# Binder mutations against a type III pantothenate kinase

The target is type III pantothenate kinase from Marinobacter.

Target sequence: MNLYLDAGNTRIKWQLRDGTGVLAQGAGLMESPELFSGVTPTQWRATVRVAVSTVRSERAREQLQELLAQYTGAPVEFFWTESHFGSVQCAYRTPESMGADRWHALIGAWSEIRGRCVVVDAGSAITADWLEEDGRHLGGYILPGKRMMLESLQRNTARVLFNADNSLTDVMPGRSTDECVFHGVNWLMGAIGSELARIGPMPLLLTGGDAVHIREALLRAGCPGESVRVRPDLVIEGLAIVDAAR

Starting binder: SSLANYAALPKEDRVEVDMNKAIAAGDKDAFVALFNTFGLSDAEKLLQFYSETLGISSDELNDLLDLLSAGKIKEFDDILDKAIDDFFERKAQ

All structures and binding outcomes here are computed predictions, with no affinity measurements behind them.

## The binder's loop at 56 and the target's 229–230 strand

Binder Ile56 lies in a loop and makes no steady target contact. Does Ile56Val outperform the starting design?

Prediction: No, they perform alike, and the starting design remains the running best. Valine makes no steady contact either, so losing a methylene probably matters little. Elsewhere, binder Asp42 gains a hydrogen bond to target Ser167.

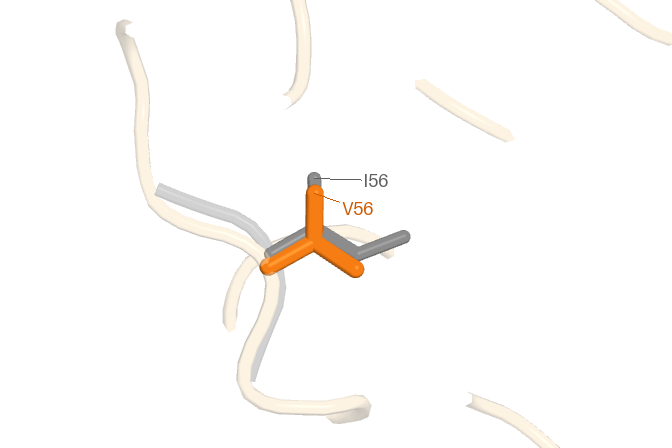
Ile56Val, with no target residue near enough to draw; close-ups show old side chains in gray, new ones in orange and target residues in blue. Throughout, dashed lines are the polar contacts of just the one model drawn; the discussion ignores those that don't recur across predictions.

Binder Asn62, in helix 5, packs against target Arg229 and Val230 and hydrogen-bonds to the Val230 backbone. Does Asn62Lys weaken the binder's modelled hold?

Prediction: Yes, the hold is greatly reduced, and the candidate cannot be placed reliably. Lysine probably cannot mimic the short amide's bond to the strand, and it brings positive charge near target arginines.

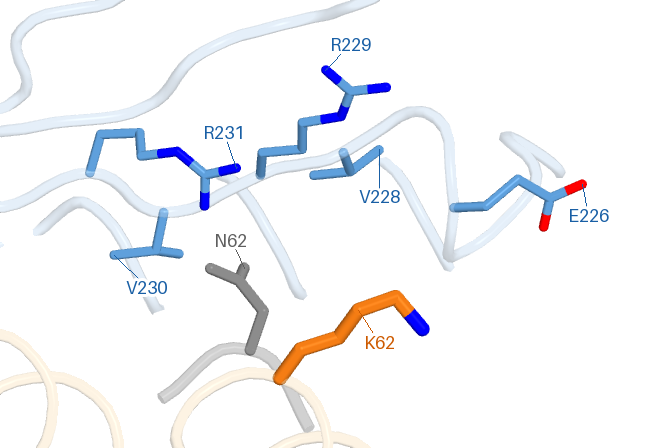
Asn62Lys laid onto the earlier pose, beside target Arg229, Val230 and Arg231.

## The target surface from Gly208 to Glu237

In binder helix 4, Glu44 and Gln48 rest on target Val212, and Gln48 hydrogen-bonds to the backbone of target Gly208, Gly209 and Val212. Binder Asn62 holds the target strand. Judge Glu44Pro/Gln48Asn/Asn62His: does predicted binding drop?

Prediction: Yes, it drops sharply, leaving no dependable binding pose. Proline may distort the helix, asparagine may fall short, and histidine may fit the strand poorly, but their effects cannot be separated.

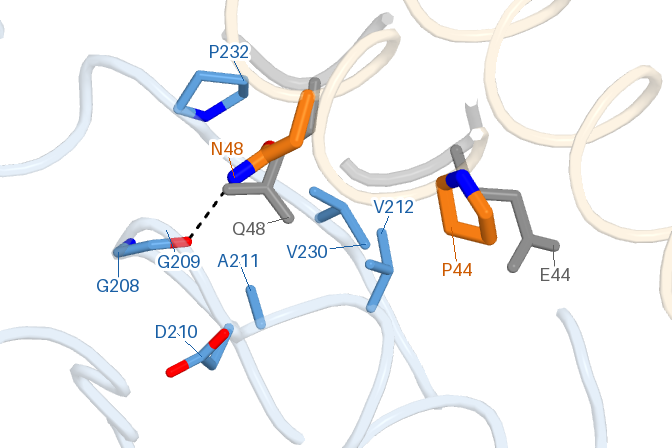
Glu44Pro and Gln48Asn near target Gly208, Gly209 and Val212.

Binder Glu52, in helix 4, touches target Gln25 and lies against the like-charged target Asp233. Where does Glu52Arg stand relative to the running best?

Prediction: Ahead, and it becomes the running best. Arginine keeps the packing and backbone hydrogen bond to Gln25 and forms salt bridges with target Asp233 and Glu237. Turning repulsion into attraction likely explains the gain.

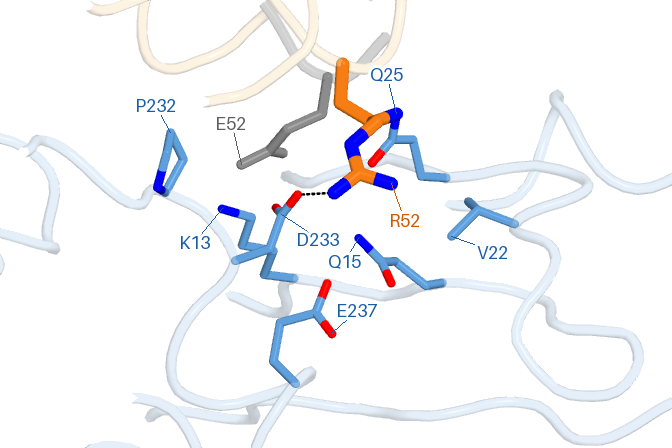
Glu52Arg among target Gln25, Asp233 and Glu237.

Binder Lys45, in helix 4, packs against target Gly209 and forms a salt bridge with target Asp210. Does Lys45Pro outperform the running best?

Prediction: No, it underperforms badly. Proline touches target Val212 but loses the bridge, while binder Gln48 and Phe49 lose contacts with Gly209. Lacking a backbone NH, proline probably disturbs the helix too.

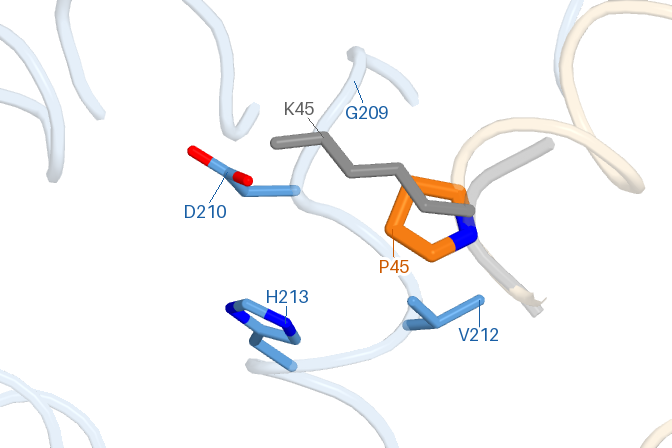
Lys45Pro beside target Gly209, Asp210 and Val212.

Binder Ser58, in helix 5, rests against target Arg231. Does Ser58Asp loosen the modelled hold?

Prediction: No, the hold is essentially unaffected, and the mutation is not kept. Aspartate still touches Arg231 but sits near acidic target Asp233 and Glu237, while binder Asp59 gains a salt bridge to target Arg229. These effects may cancel.

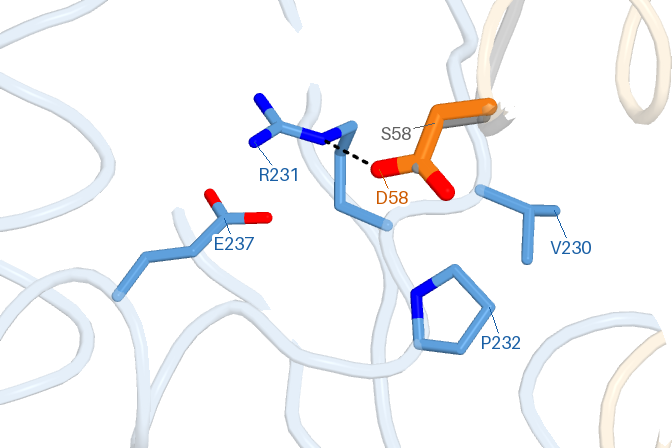
Ser58Asp near target Arg231 and Glu237.

## Binder helix 2 and other contact sites

Binder Asp13, in helix 2, touches target Leu29 and pairs with target Arg147. Binder Thr53, in a loop, grazes target Gln25. Binder Leu65, in helix 5, packs against target Val212, Arg215 and Val230. Judge Asp13Val/Thr53Leu/Leu65Gln: does predicted binding drop?

Prediction: Yes, steeply, and no reliable pose emerges. Removing a salt bridge and putting a polar amide against two valines are both plausible causes, though neither is isolated.

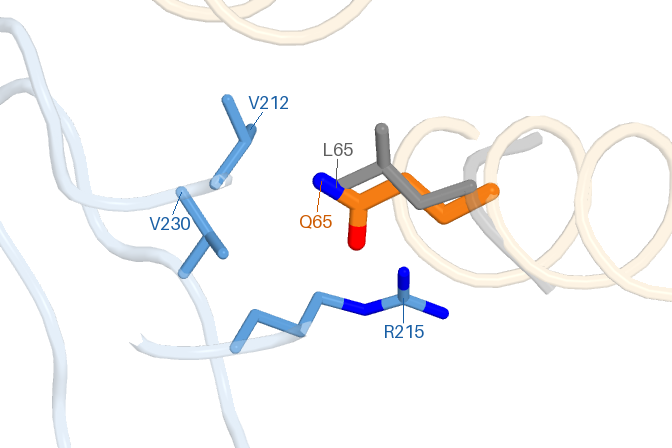
Leu65Gln laid onto the earlier pose, facing target Val212, Arg215 and Val230.

Binder Arg14, in helix 2, forms a salt bridge with target Asp165. Where does Arg14Thr stand against the running best?

Prediction: Far behind. Threonine makes no steady contact and the binder shifts, its Lys11 leaving Asp165 and its Leu9 leaving target Leu29. The long, charged arginine seems to anchor this end of the helix.

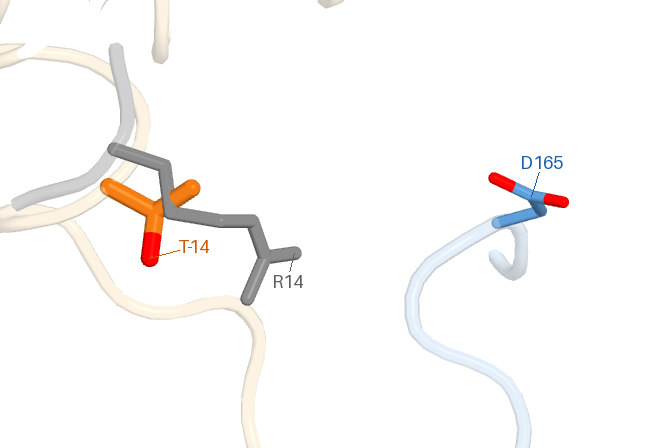
Arg14Thr opposite target Asp165.

Binder Asp42, in helix 4, hydrogen-bonds to target Ser167. Does Asp42Tyr outperform the running best?

Prediction: No, they perform alike, so Asp42 stays. Tyrosine finds no steady partner, and binder Arg52 loses its bridge to target Glu237. Neither lost contact appears essential.

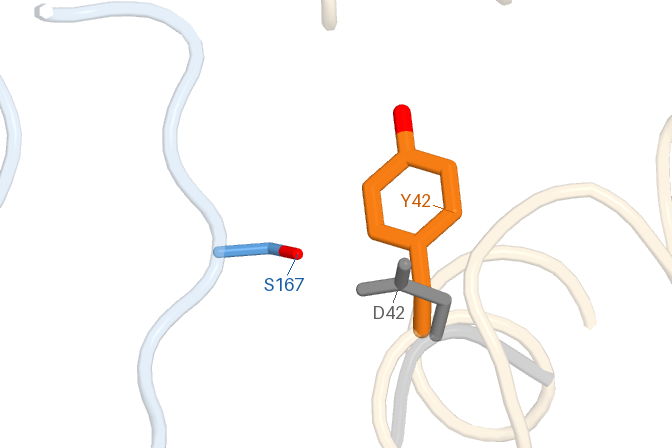
Asp42Tyr near target Ser167.

Binder Asn20, in helix 2, hydrogen-bonds to the backbone of target Ala27. Does Asn20Phe reduce the modelled hold?

Prediction: Yes, greatly. The ring packs against target Gly26 and Ala27 but cannot replace the hydrogen bond. Binder Lys11 and Arg14 also lose their bonds to target Asp165, suggesting that the added bulk unsettles the helix.

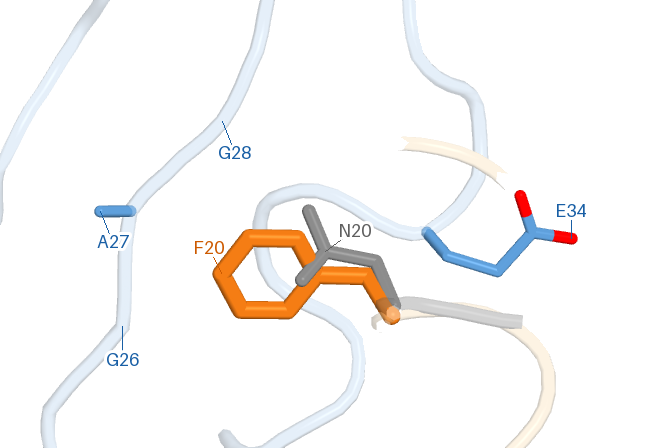
Asn20Phe against target Gly26, Ala27 and Gly28.

Binder Lys11, in helix 2, touches target Asp165 and bonds to it through its own backbone. Binder Asp13 pairs with target Arg147, and binder Arg52 with target Asp233 and Glu237. Judge Lys11Leu/Asp13Ala/Arg52Asn: does predicted binding drop?

Prediction: Yes, it drops. Leucine only brushes Asp165, alanine has no steady contact, and asparagine trades the salt bridges for hydrogen bonds to target Gln25 and Asp233. Binder Glu12 also loses its bridge to Arg147. The combined loss of charge pairs is the likely cause.

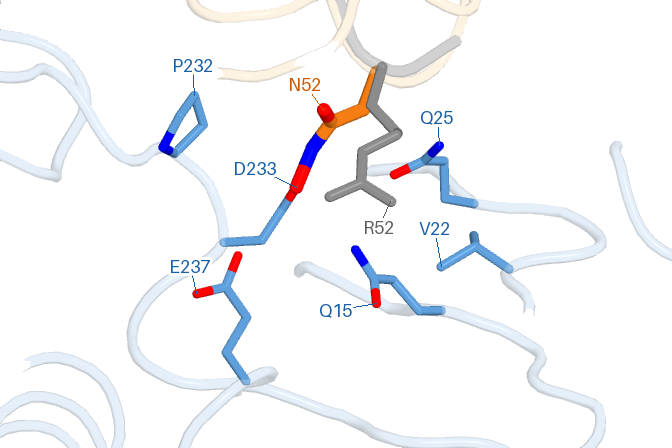
Arg52Asn among target Gln25, Asp233 and Glu237.

Binder Glu16, in helix 2, forms a salt bridge with target Arg11. Binder Thr37, in helix 3, has no steady contact, and binder Ser58 touches target Arg231. Where does Glu16Asp/Thr37Ser/Ser58Asp stand?

Prediction: Ahead, and all three mutations join Glu52Arg in the running best. Asp16 keeps the bridge and adds packing against target Gly28, Ser37 makes no steady contact, and Asp58 lies near target Asp233 and Glu237. The binder shifts, bringing its Asn20 against target Glu34, Ala43 against target Val212 and Tyr50 to target Gln25, while its Lys45 loses the bridge to target Asp210. This new fit may explain the gain. Ser58Asp alone changed little, and no single mutation can be credited.

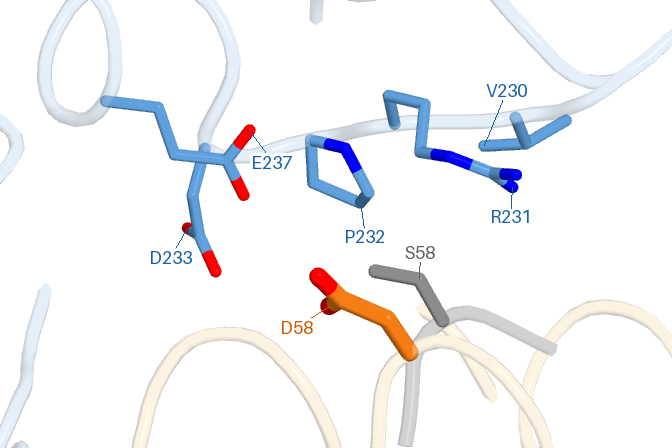
Ser58Asp near target Arg231, Asp233 and Glu237.

## Around target Val212 and Gln25

Binder Ile23, in helix 2, grazes target Ser37, while binder Ala43 and Leu47, in helix 4, pack against target Val212. Does Ile23Trp/Ala43Gln/Leu47Phe outperform the running best?

Prediction: No, it underperforms by a wide margin. None of the new residues makes steady contact, and the binder moves, losing the recently gained contacts of its Asp16, Asn20 and Tyr50. The larger side chains may not fit, though the blame cannot be divided.

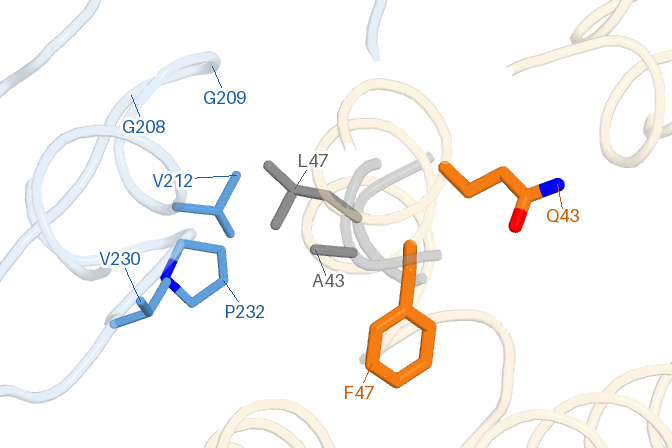
Ala43Gln and Leu47Phe near target Val212.

Binder Arg52 now only skims target Gln25, Gly26 and Ala27. Does Arg52Leu weaken the modelled hold?

Prediction: Yes, the hold is reduced. Leucine packs against target Gln25 and Asp233 and makes a backbone hydrogen bond to Gln25, but the pose shifts, and binder Asp16, Asn20 and Ala43 lose packing while other contacts form. Arginine may favor the previous pose, although its own contacts do not explain why.

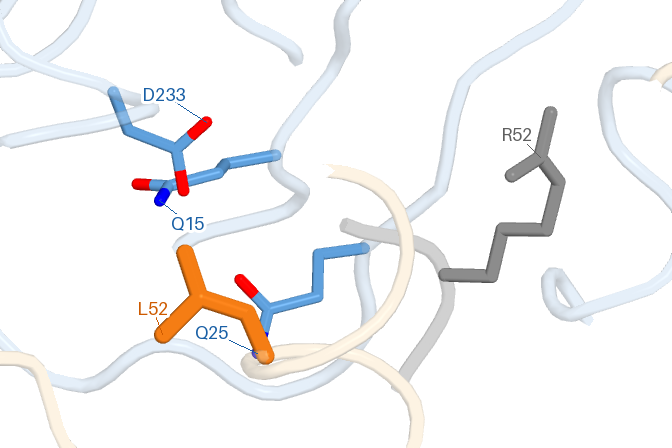
Arg52Leu near target Gln25 and Asp233, with the old binder laid onto the new pose.

Binder Leu65 packs against target Val212, Arg215 and Val230, and its backbone hydrogen-bonds to Arg215. Judge Leu65Ile: does predicted binding drop?

Prediction: No, it holds steady, and Leu65 stays. Isoleucine keeps all three packing partners, though the backbone bond goes and binder Leu61 leaves Val230. A hydrophobic side chain of similar size apparently suffices.

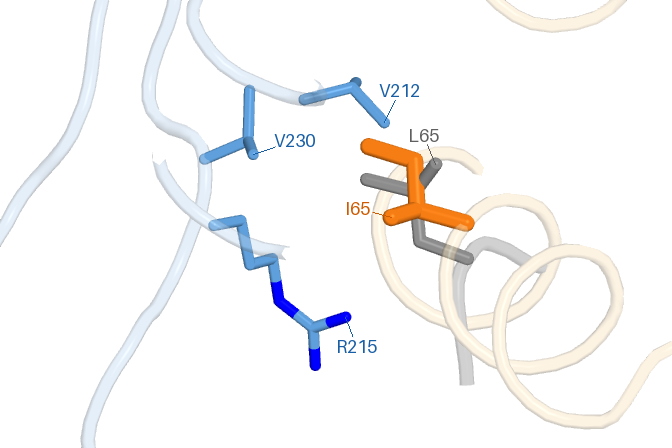
Leu65Ile against target Val212, Arg215 and Val230.

## What the target wants from a binder

The best design carries Glu16Asp/Thr37Ser/Glu52Arg/Ser58Asp. It is predicted to bind far better than the start, with a confidently modelled interface.

Final binder: SSLANYAALPKEDRVDVDMNKAIAAGDKDAFVALFNSFGLSDAEKLLQFYSRTLGISDDELNDLLDLLSAGKIKEFDDILDKAIDDFFERKAQ

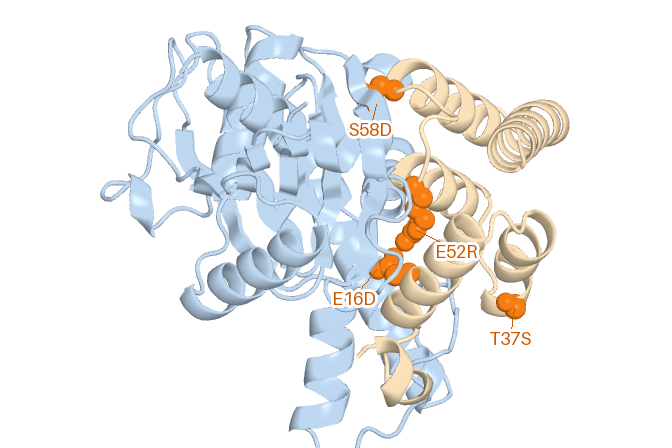
The final complex, with the target in pale blue, the binder in pale orange and the mutated side chains as orange spheres.

On binder helix 2, the predictions favor complementary charges: Arg14 for target Asp165, and acidic residues at 13 and 16 for target Arg147 and Arg11. Small amides suit the exposed edges of target strands, with binder Asn20 bonding to Ala27 and binder Asn62 to Val230.

Around target Val212 and Val230, they favor aliphatic side chains: binder Ala43, Leu47, Leu61, and leucine or isoleucine at 65. Binder Asp66 and Ser69 engage target Arg215 nearby. At binder position 52, arginine fares better than glutamate or leucine, although in the final pose it is binder Tyr50 that hydrogen-bonds to target Asp233. Binder positions 42, 56 and 58 tolerate the substitutions tried.

The predictions argue against proline in helix 4, losing the charge at 14, and replacing Asn20 or Asn62 with larger residues. Less certainly, because the evidence comes from combined mutations, they also discourage bulkier or more polar side chains against target Val212.